Researcher: The target is a ketosteroid isomerase-like protein from Actinomycetes.

Target sequence: MDVGDIEKTVRAVYEAFNTADGARLDELFADEVVMVVPGATAVSGTFEGKAAVFAAFALMGELTGGTTRAEITRILTDASGAVVIAVDHATRHGRDVMAGYADVFDIEDGRVRRLQVYPADPAAMADFWR

Starting nanobody, numbered sequentially along the chain: QVQLQESGGGLVMTGGSLRLSCAVSGRLYGEYLMAWFRQAPGKEREFVSGMTWLLGDTYSADSVKDRFTISRDKTKNTVYLQMNSLKPEDTAVYYCAAVPAVDLDRVSPPEGYKYWGQGTQVTVSS

In silico complex, binder last:
């Protein structure tokens, strides 16, 4: 897959999530996708298949009162995927919070097959989702 | 936050058809269970039909499954209930409801739903 197509797919995922564009999310994820969110937060786990991944996204939206937004700061791509450096923003319990992380994507046929999250600071990420 | 607004209710003759709409305000960040409930005078609120927002799996009460069809338009953030072959016993206030789809084992109890609309009246006359 062309690395330009990989970057377009990755940017589309974040745009679809940030705008709650469910139709687009359904197109961008493989049926057999696996998402791994480490730690012991309310949204941590290994999510196998679209249903589990999209349920986790709904929980993320609910926990942040719909204020969650992911901001890409850097994308590094190759023929099979990407590493995205990003920051989540939300308003939690009356305060603005943010947490940095890397997302590692495996992409096949224009669809996300695997997404592994790597928090930059696990304590800050735990606080973000508390 | 998610807010729900029903529309499309009204008076219709027995055998007629009506389409209800439920406009979703706010952001649905993933998979939700969306449902229609109804409450007739003197009766408890009962499940009519539901579906998963993104993947489109549908659920219907036996009493309506041959006549009512739930659908949604993800780009318009709207859920629909197409009601055909209406009967006087379909007369009720119809409510749209939603909840994150983390537990799909029990779609019928109204207590499992977090968000509710104000309701729209459907009256089926003889």

Modeller: The structures and binding effects are all predictions, not measurements, and may be mistaken.

Researcher: In the binder's CDR2, Leu55 packs against the target's Lys50, Ala51 and Phe54. What does Leu55Tyr do?

Modeller: Predicted binding is greatly reduced, and no reliable pose emerges. This helical patch may suit a compact aliphatic side chain better than a long ring with a polar tip.

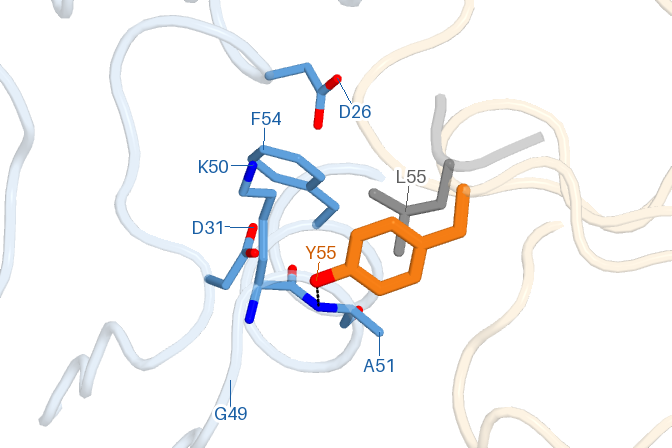
Leu55Tyr near target Lys50, Ala51 and Phe54, with the old side chain gray, the new one orange and target residues blue. Only one of the repeated predictions is pictured each time, with dashes for its possible hydrogen bonds; the description keeps to bonds found in a majority of the models.

Researcher: What about Arg27Gln, Leu28Phe and Gly30Thr in CDR1? Arg27 hydrogen-bonds to the target's Asn18 backbone and rests on Ala20. Leu28 only grazes Ala20, and Gly30 brushes Phe54, Phe57 and Ala58.

Modeller: Together they leave predicted binding sharply reduced, without a dependable placement. Glutamine may fall short of the target backbone, or threonine may crowd a spot where glycine fits, but the effects cannot be separated.

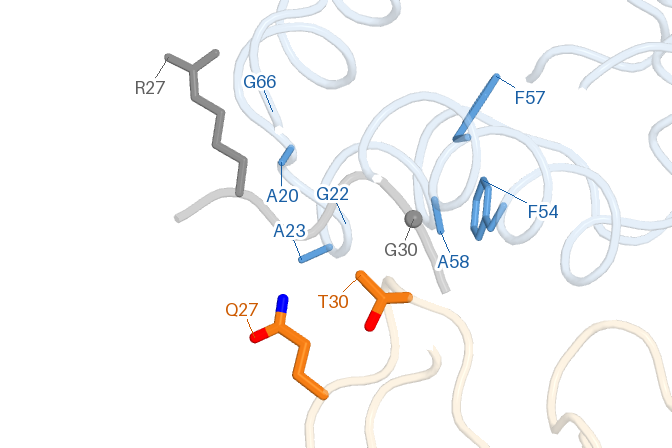
Gly30Thr and Arg27Gln, with target Ala20, Phe54, Phe57 and Ala58.

Researcher: Suppose Arg27Lys is paired with Tyr29Gly. Besides Arg27's contacts, this involves Tyr29's packing on target Phe17, Ala20, Gly61, Gly66 and Thr68, and its hydrogen bonds to the Ala58 and Gly66 backbones.

Modeller: Predicted binding is heavily reduced, and the complex becomes uncertain. Removing a ring that bridges target helices and loops is a plausible cause, though lysine could contribute.

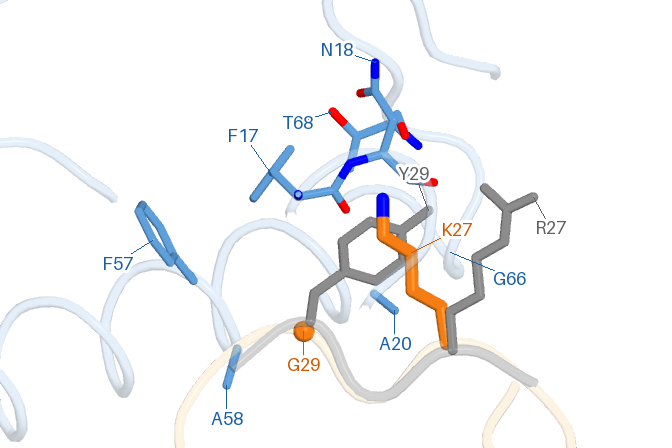
Tyr29Gly and Arg27Lys overlaid on the earlier pose, near target Phe17, Asn18, Ala20 and Gly66.

Researcher: Take Glu31Asp, Asp105Arg and Val107Ile. Glu31 packs on target Phe54 and shares a backbone hydrogen bond with it, while the two CDR3 residues make no lasting target contact.

Modeller: Predicted binding is greatly improved, making this the incumbent. Asp31 keeps both interactions, and Arg105 and Ile107 remain off the interface. The binder even loses Arg27's packing on Ala20, Tyr29's bond to Ala58 and a salt bridge from Lys74 to target Asp26. The contacts don't explain the gain, and no single change can take the credit.

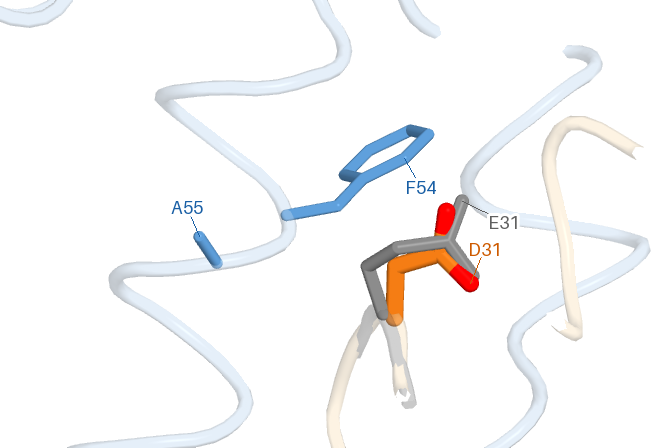
Glu31Asp beside target Phe54 and Ala55.

Researcher: On that background, how do Leu54Arg, Val102Ile and Lys114Ser fare? Binder Leu54 lies against target Gly22 and Phe54, Val102 skims Ala55, and Lys114 forms a salt bridge with Glu62.

Modeller: The design has much reduced predicted binding and no trustworthy pose. Putting a charge on a nonpolar patch and removing a salt bridge could each be costly.

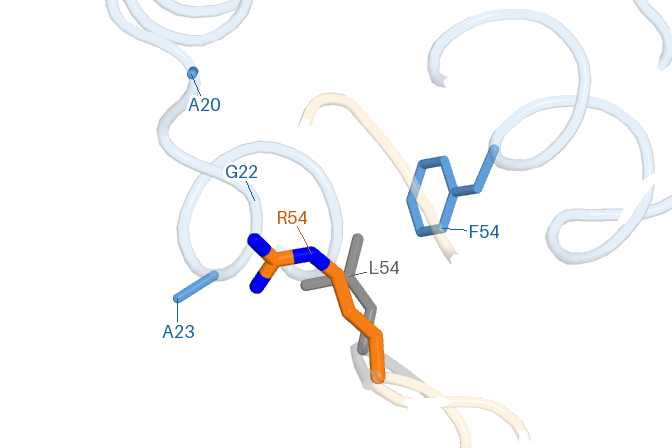
Leu54Arg near target Gly22, Ala23 and Phe54.

Researcher: And Pro100Tyr with Tyr115Thr? In CDR3, Pro100 packs on target Ala58 and Glu62, and Tyr115 both leans on and hydrogen-bonds to Glu62.

Modeller: Predicted binding is strongly reduced, with the binder's position unresolved. Tyrosine may be too bulky for proline's place against the helix, and threonine is probably too short to reach Glu62.

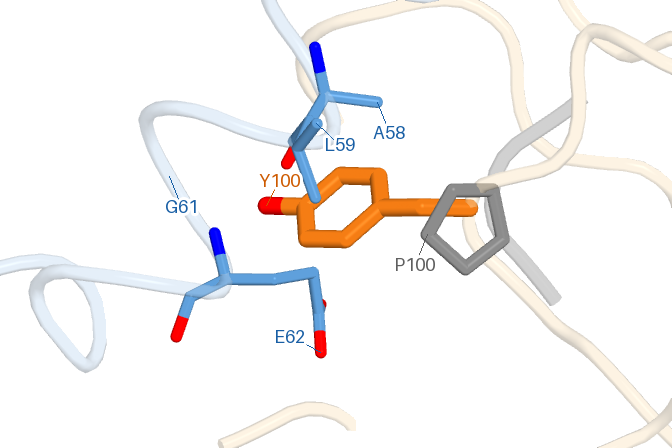
Pro100Tyr overlaid on the earlier pose, by target Ala58, Leu59, Gly61 and Glu62.

Researcher: What of Tyr29Thr alone? In the incumbent, Tyr29 covers target Phe17, Ala20, Gly61, Gly66 and Thr68, hydrogen-bonding to the backbones of the last two.

Modeller: That one change leaves predicted binding greatly reduced and no convincing complex. Threonine keeps a hydroxyl, but presumably cannot fill the space or reach the target loop without the ring.

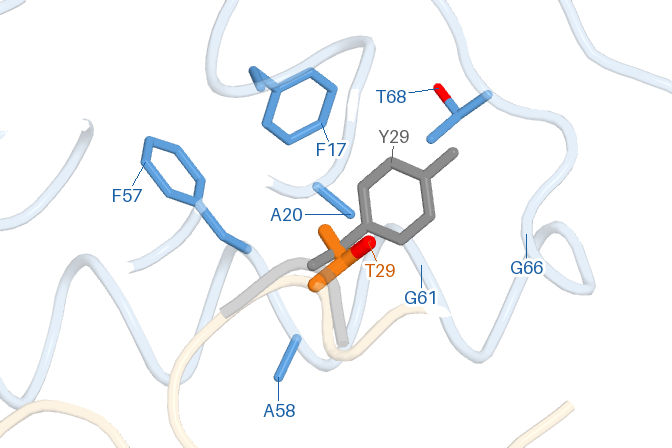
Tyr29Thr overlaid on the earlier pose, among target Phe17, Ala20, Gly61, Gly66 and Thr68.

Researcher: Binder Leu54 sits on target Gly22 and Phe54. Does Leu54Ile make a difference?

Modeller: Predicted binding is improved, and this becomes the incumbent. Ile54 keeps both contacts and adds target Asp26. Elsewhere, Arg27 regains Ala20 and Val102 packs on target Leu59. Branching nearer the backbone seems to fit this surface better while remaining hydrophobic.

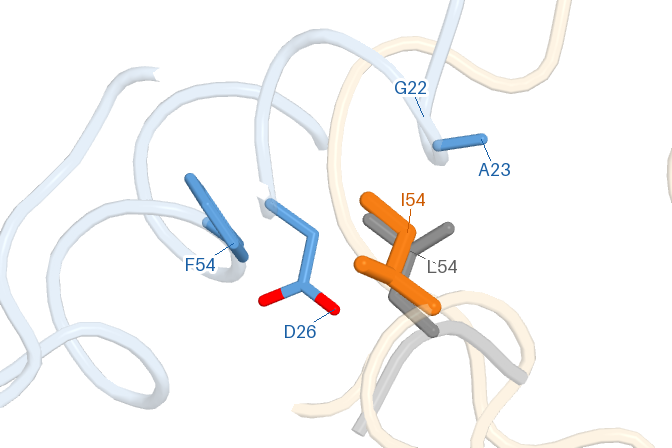
Leu54Ile with target Gly22, Ala23, Asp26 and Phe54.

Researcher: With Ile54 now touching target Gly22, Asp26 and Phe54, what follows from Ile54Met?

Modeller: Predicted binding is reduced, so isoleucine stays. Methionine still meets Gly22 and Phe54 but, like leucine, misses Asp26. Shape appears to matter here as well as hydrophobicity.

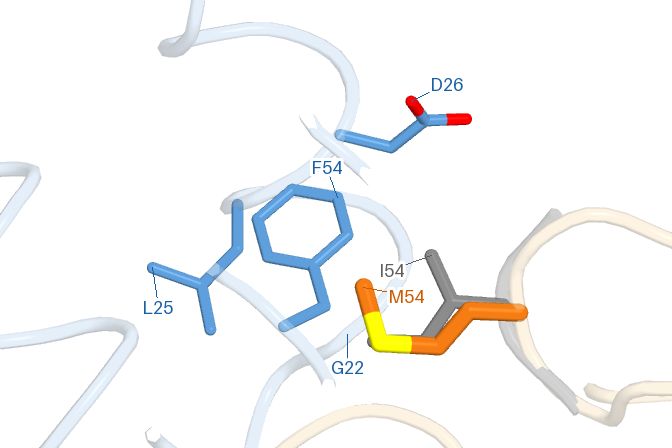
Ile54Met beside target Gly22, Leu25, Asp26 and Phe54.

Researcher: Consider Leu28Phe with Ile54Leu. Leu28 hardly meets target Ala20, while Ile54 has those same contacts.

Modeller: This pair shows reduced predicted binding. Phe28 makes no more of Ala20 than leucine does, and Leu54 loses Asp26. Tyr29's bond to target Thr68 and Val102's packing on Leu59 also go. Given the earlier comparison at position 54, the return to leucine could be explanation enough.

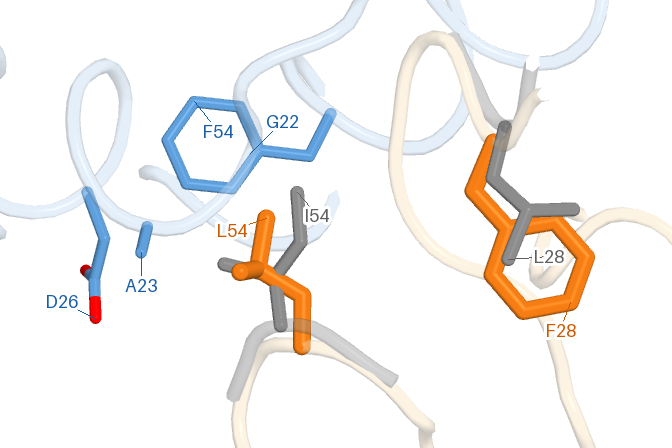
Ile54Leu and Leu28Phe, with target Gly22, Ala23, Asp26 and Phe54.

Researcher: How about Asp31Thr and Val102Arg? Asp31 has the packing and backbone bond with target Phe54, and Val102 rests on Leu59.

Modeller: Predicted binding is severely reduced, and no pose is credible. A long, charged arginine may sit poorly against leucine, or branched threonine may disturb CDR1's backbone.

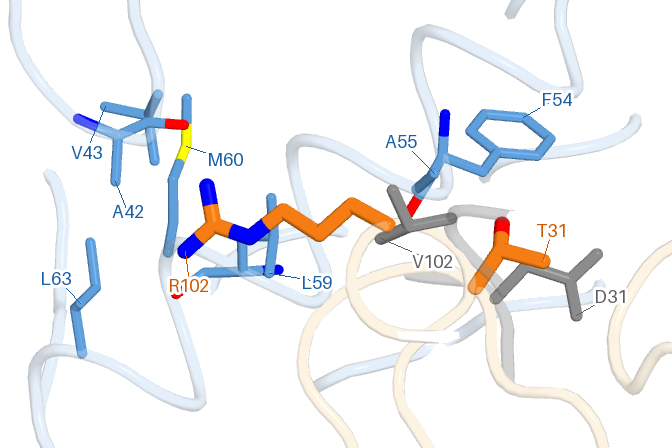
Val102Arg and Asp31Thr overlaid on the earlier pose, near target Phe54, Ala55 and Leu59.

Researcher: Neither Ser108 nor Gly112 in CDR3 has a persistent target contact. What happens with Ser108Pro and Gly112Asp?

Modeller: Predicted binding is improved, and both changes enter the incumbent. Neither new residue engages the target. Tyr29 gains packing on target Asn18 but loses its Thr68 bond, Pro100 leaves Glu62, and Lys114 trades its Glu62 salt bridge for packing. Adding proline and replacing glycine might stiffen the loop, but the contacts offer no clear explanation.

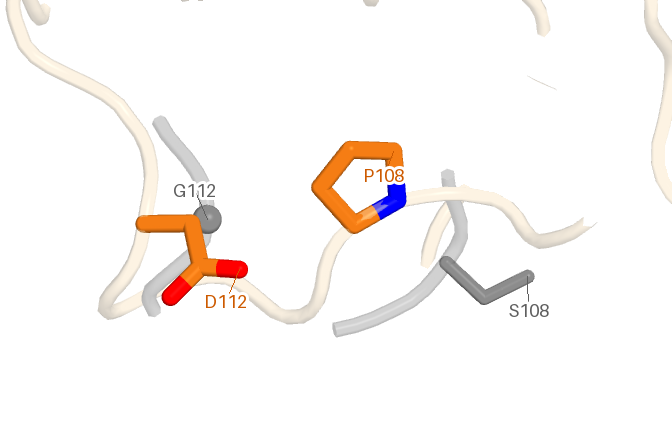
Ser108Pro and Gly112Asp, with the old binder overlaid on the new pose and no target residue close enough to draw.

Researcher: Binder Lys114 and Tyr115 both pack on target Glu62, and Tyr115 hydrogen-bonds to it. What about Lys114Arg with Tyr115His?

Modeller: Predicted binding is essentially unchanged, so the incumbent stands. Both new residues pack on Glu62, and histidine preserves the hydrogen bond. Tyr29 recovers its Thr68 bond but loses Ala20, and Pro100 touches Glu62 again. Similar chemistry apparently does the same job.

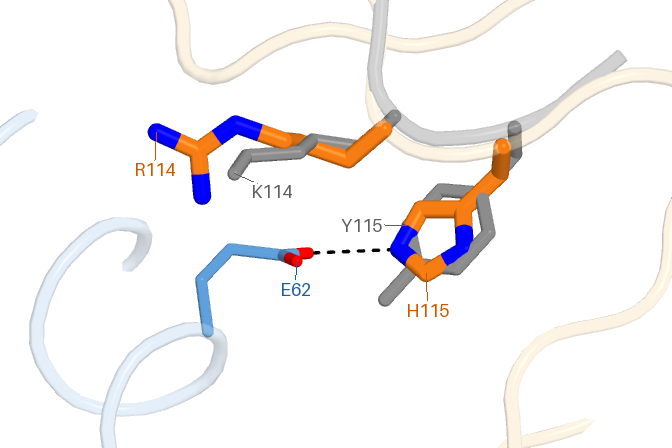
Tyr115His and Lys114Arg beside target Glu62.

Researcher: Now take Tyr29Phe, Tyr32Arg and Val102Ile. Tyr29 lies in its broad target patch, bonding to the Ala58 and Gly66 backbones. Tyr32 packs on Ala58 and Glu62 and hydrogen-bonds to Glu62, and Val102 contacts Leu59.

Modeller: Predicted binding is greatly reduced. Phe29 retains most of the packing but neither hydrogen bond. Arg32 forms a salt bridge with Glu62 and bonds to Ala58's backbone, while Ile102 leaves Leu59 and only brushes Ala55. Pro100 also loses Leu59, and Tyr115 its packing on Glu62. The new polar contacts seem not to repay these losses, though no one change is isolated.

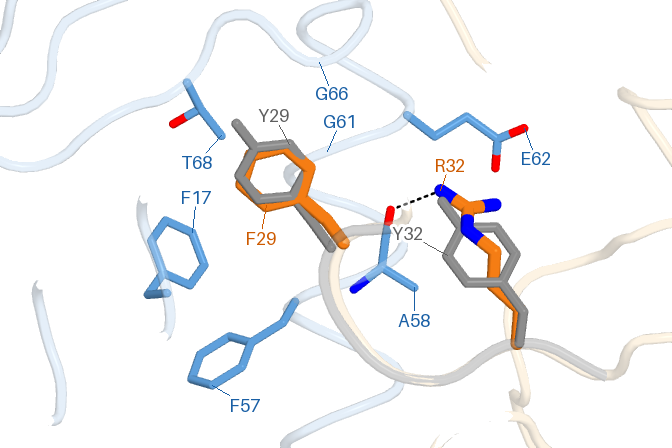
Tyr29Phe and Tyr32Arg, with target Phe17, Ala58, Glu62, Gly66 and Thr68.

Researcher: And Tyr32Ala by itself, where the tyrosine has those contacts with target Ala58 and Glu62?

Modeller: The result is sharply reduced predicted binding, with no settled pose. A methyl group probably cannot cover the helix as the ring does, and it offers Glu62 no hydrogen bond.

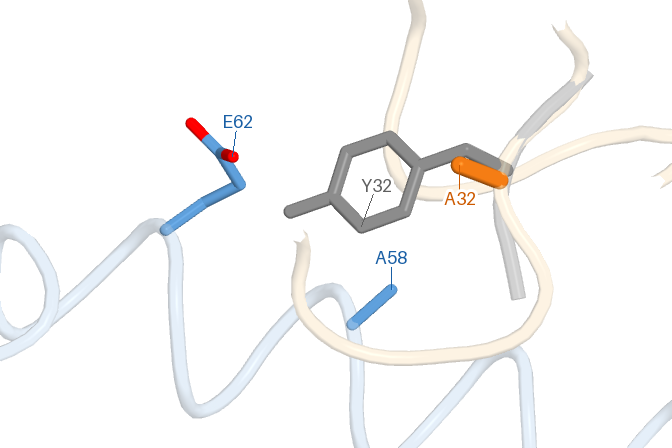
Tyr32Ala overlaid on the earlier pose, beside target Ala58 and Glu62.

Researcher: Which design comes out best overall?

Modeller: The one carrying Glu31Asp, Leu54Ile, Asp105Arg, Val107Ile, Ser108Pro and Gly112Asp. Its predicted binding is greatly improved over the start, and its modelled interface is confident.

Final sequence: QVQLQESGGGLVMTGGSLRLSCAVSGRLYGDYLMAWFRQAPGKEREFVSGMTWILGDTYSADSVKDRFTISRDKTKNTVYLQMNSLKPEDTAVYYCAAVPAVDLRRIPPPEDYKYWGQGTQVTVSS

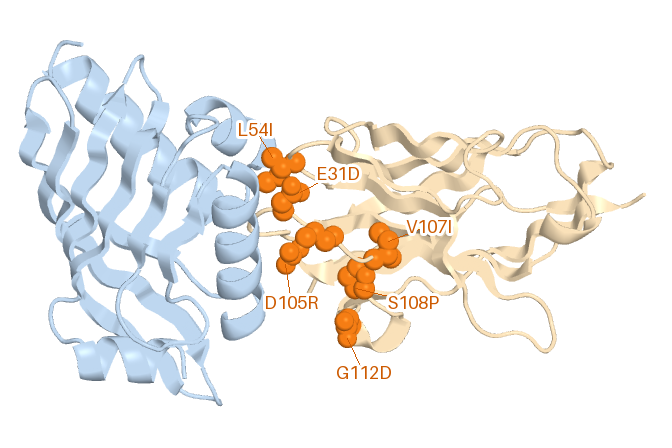
The final complex, with the target pale blue, the binder pale orange and side chains that differ from the start as orange spheres.

Researcher: So what does this target want from a binder?

Modeller: The predictions favor two tyrosines in CDR1: Tyr29 reaching from target Phe17 to the loop at Gly66, and Tyr32 covering Ala58 and bonding to Glu62. Nearby, the binder keeps Arg27 at the target's Asn18 backbone and Asp31 against Phe54. In CDR2, they favor compact hydrophobic residues around target Phe54, with isoleucine over leucine or methionine at 54, and leucine at 55.

In CDR3, small nonpolar Pro100 and Val102 meet target Leu59, while Glu62 accepts either lysine and tyrosine or arginine and histidine at 114 and 115. Changes away from the interface also feature in improved designs, though only in combinations.

The predictions argue against shrinking either CDR1 tyrosine or putting tyrosine at 55. Less certainly, since other changes accompany them, they disfavor arginine on the nonpolar patches, bulk at 100 and short side chains facing Glu62.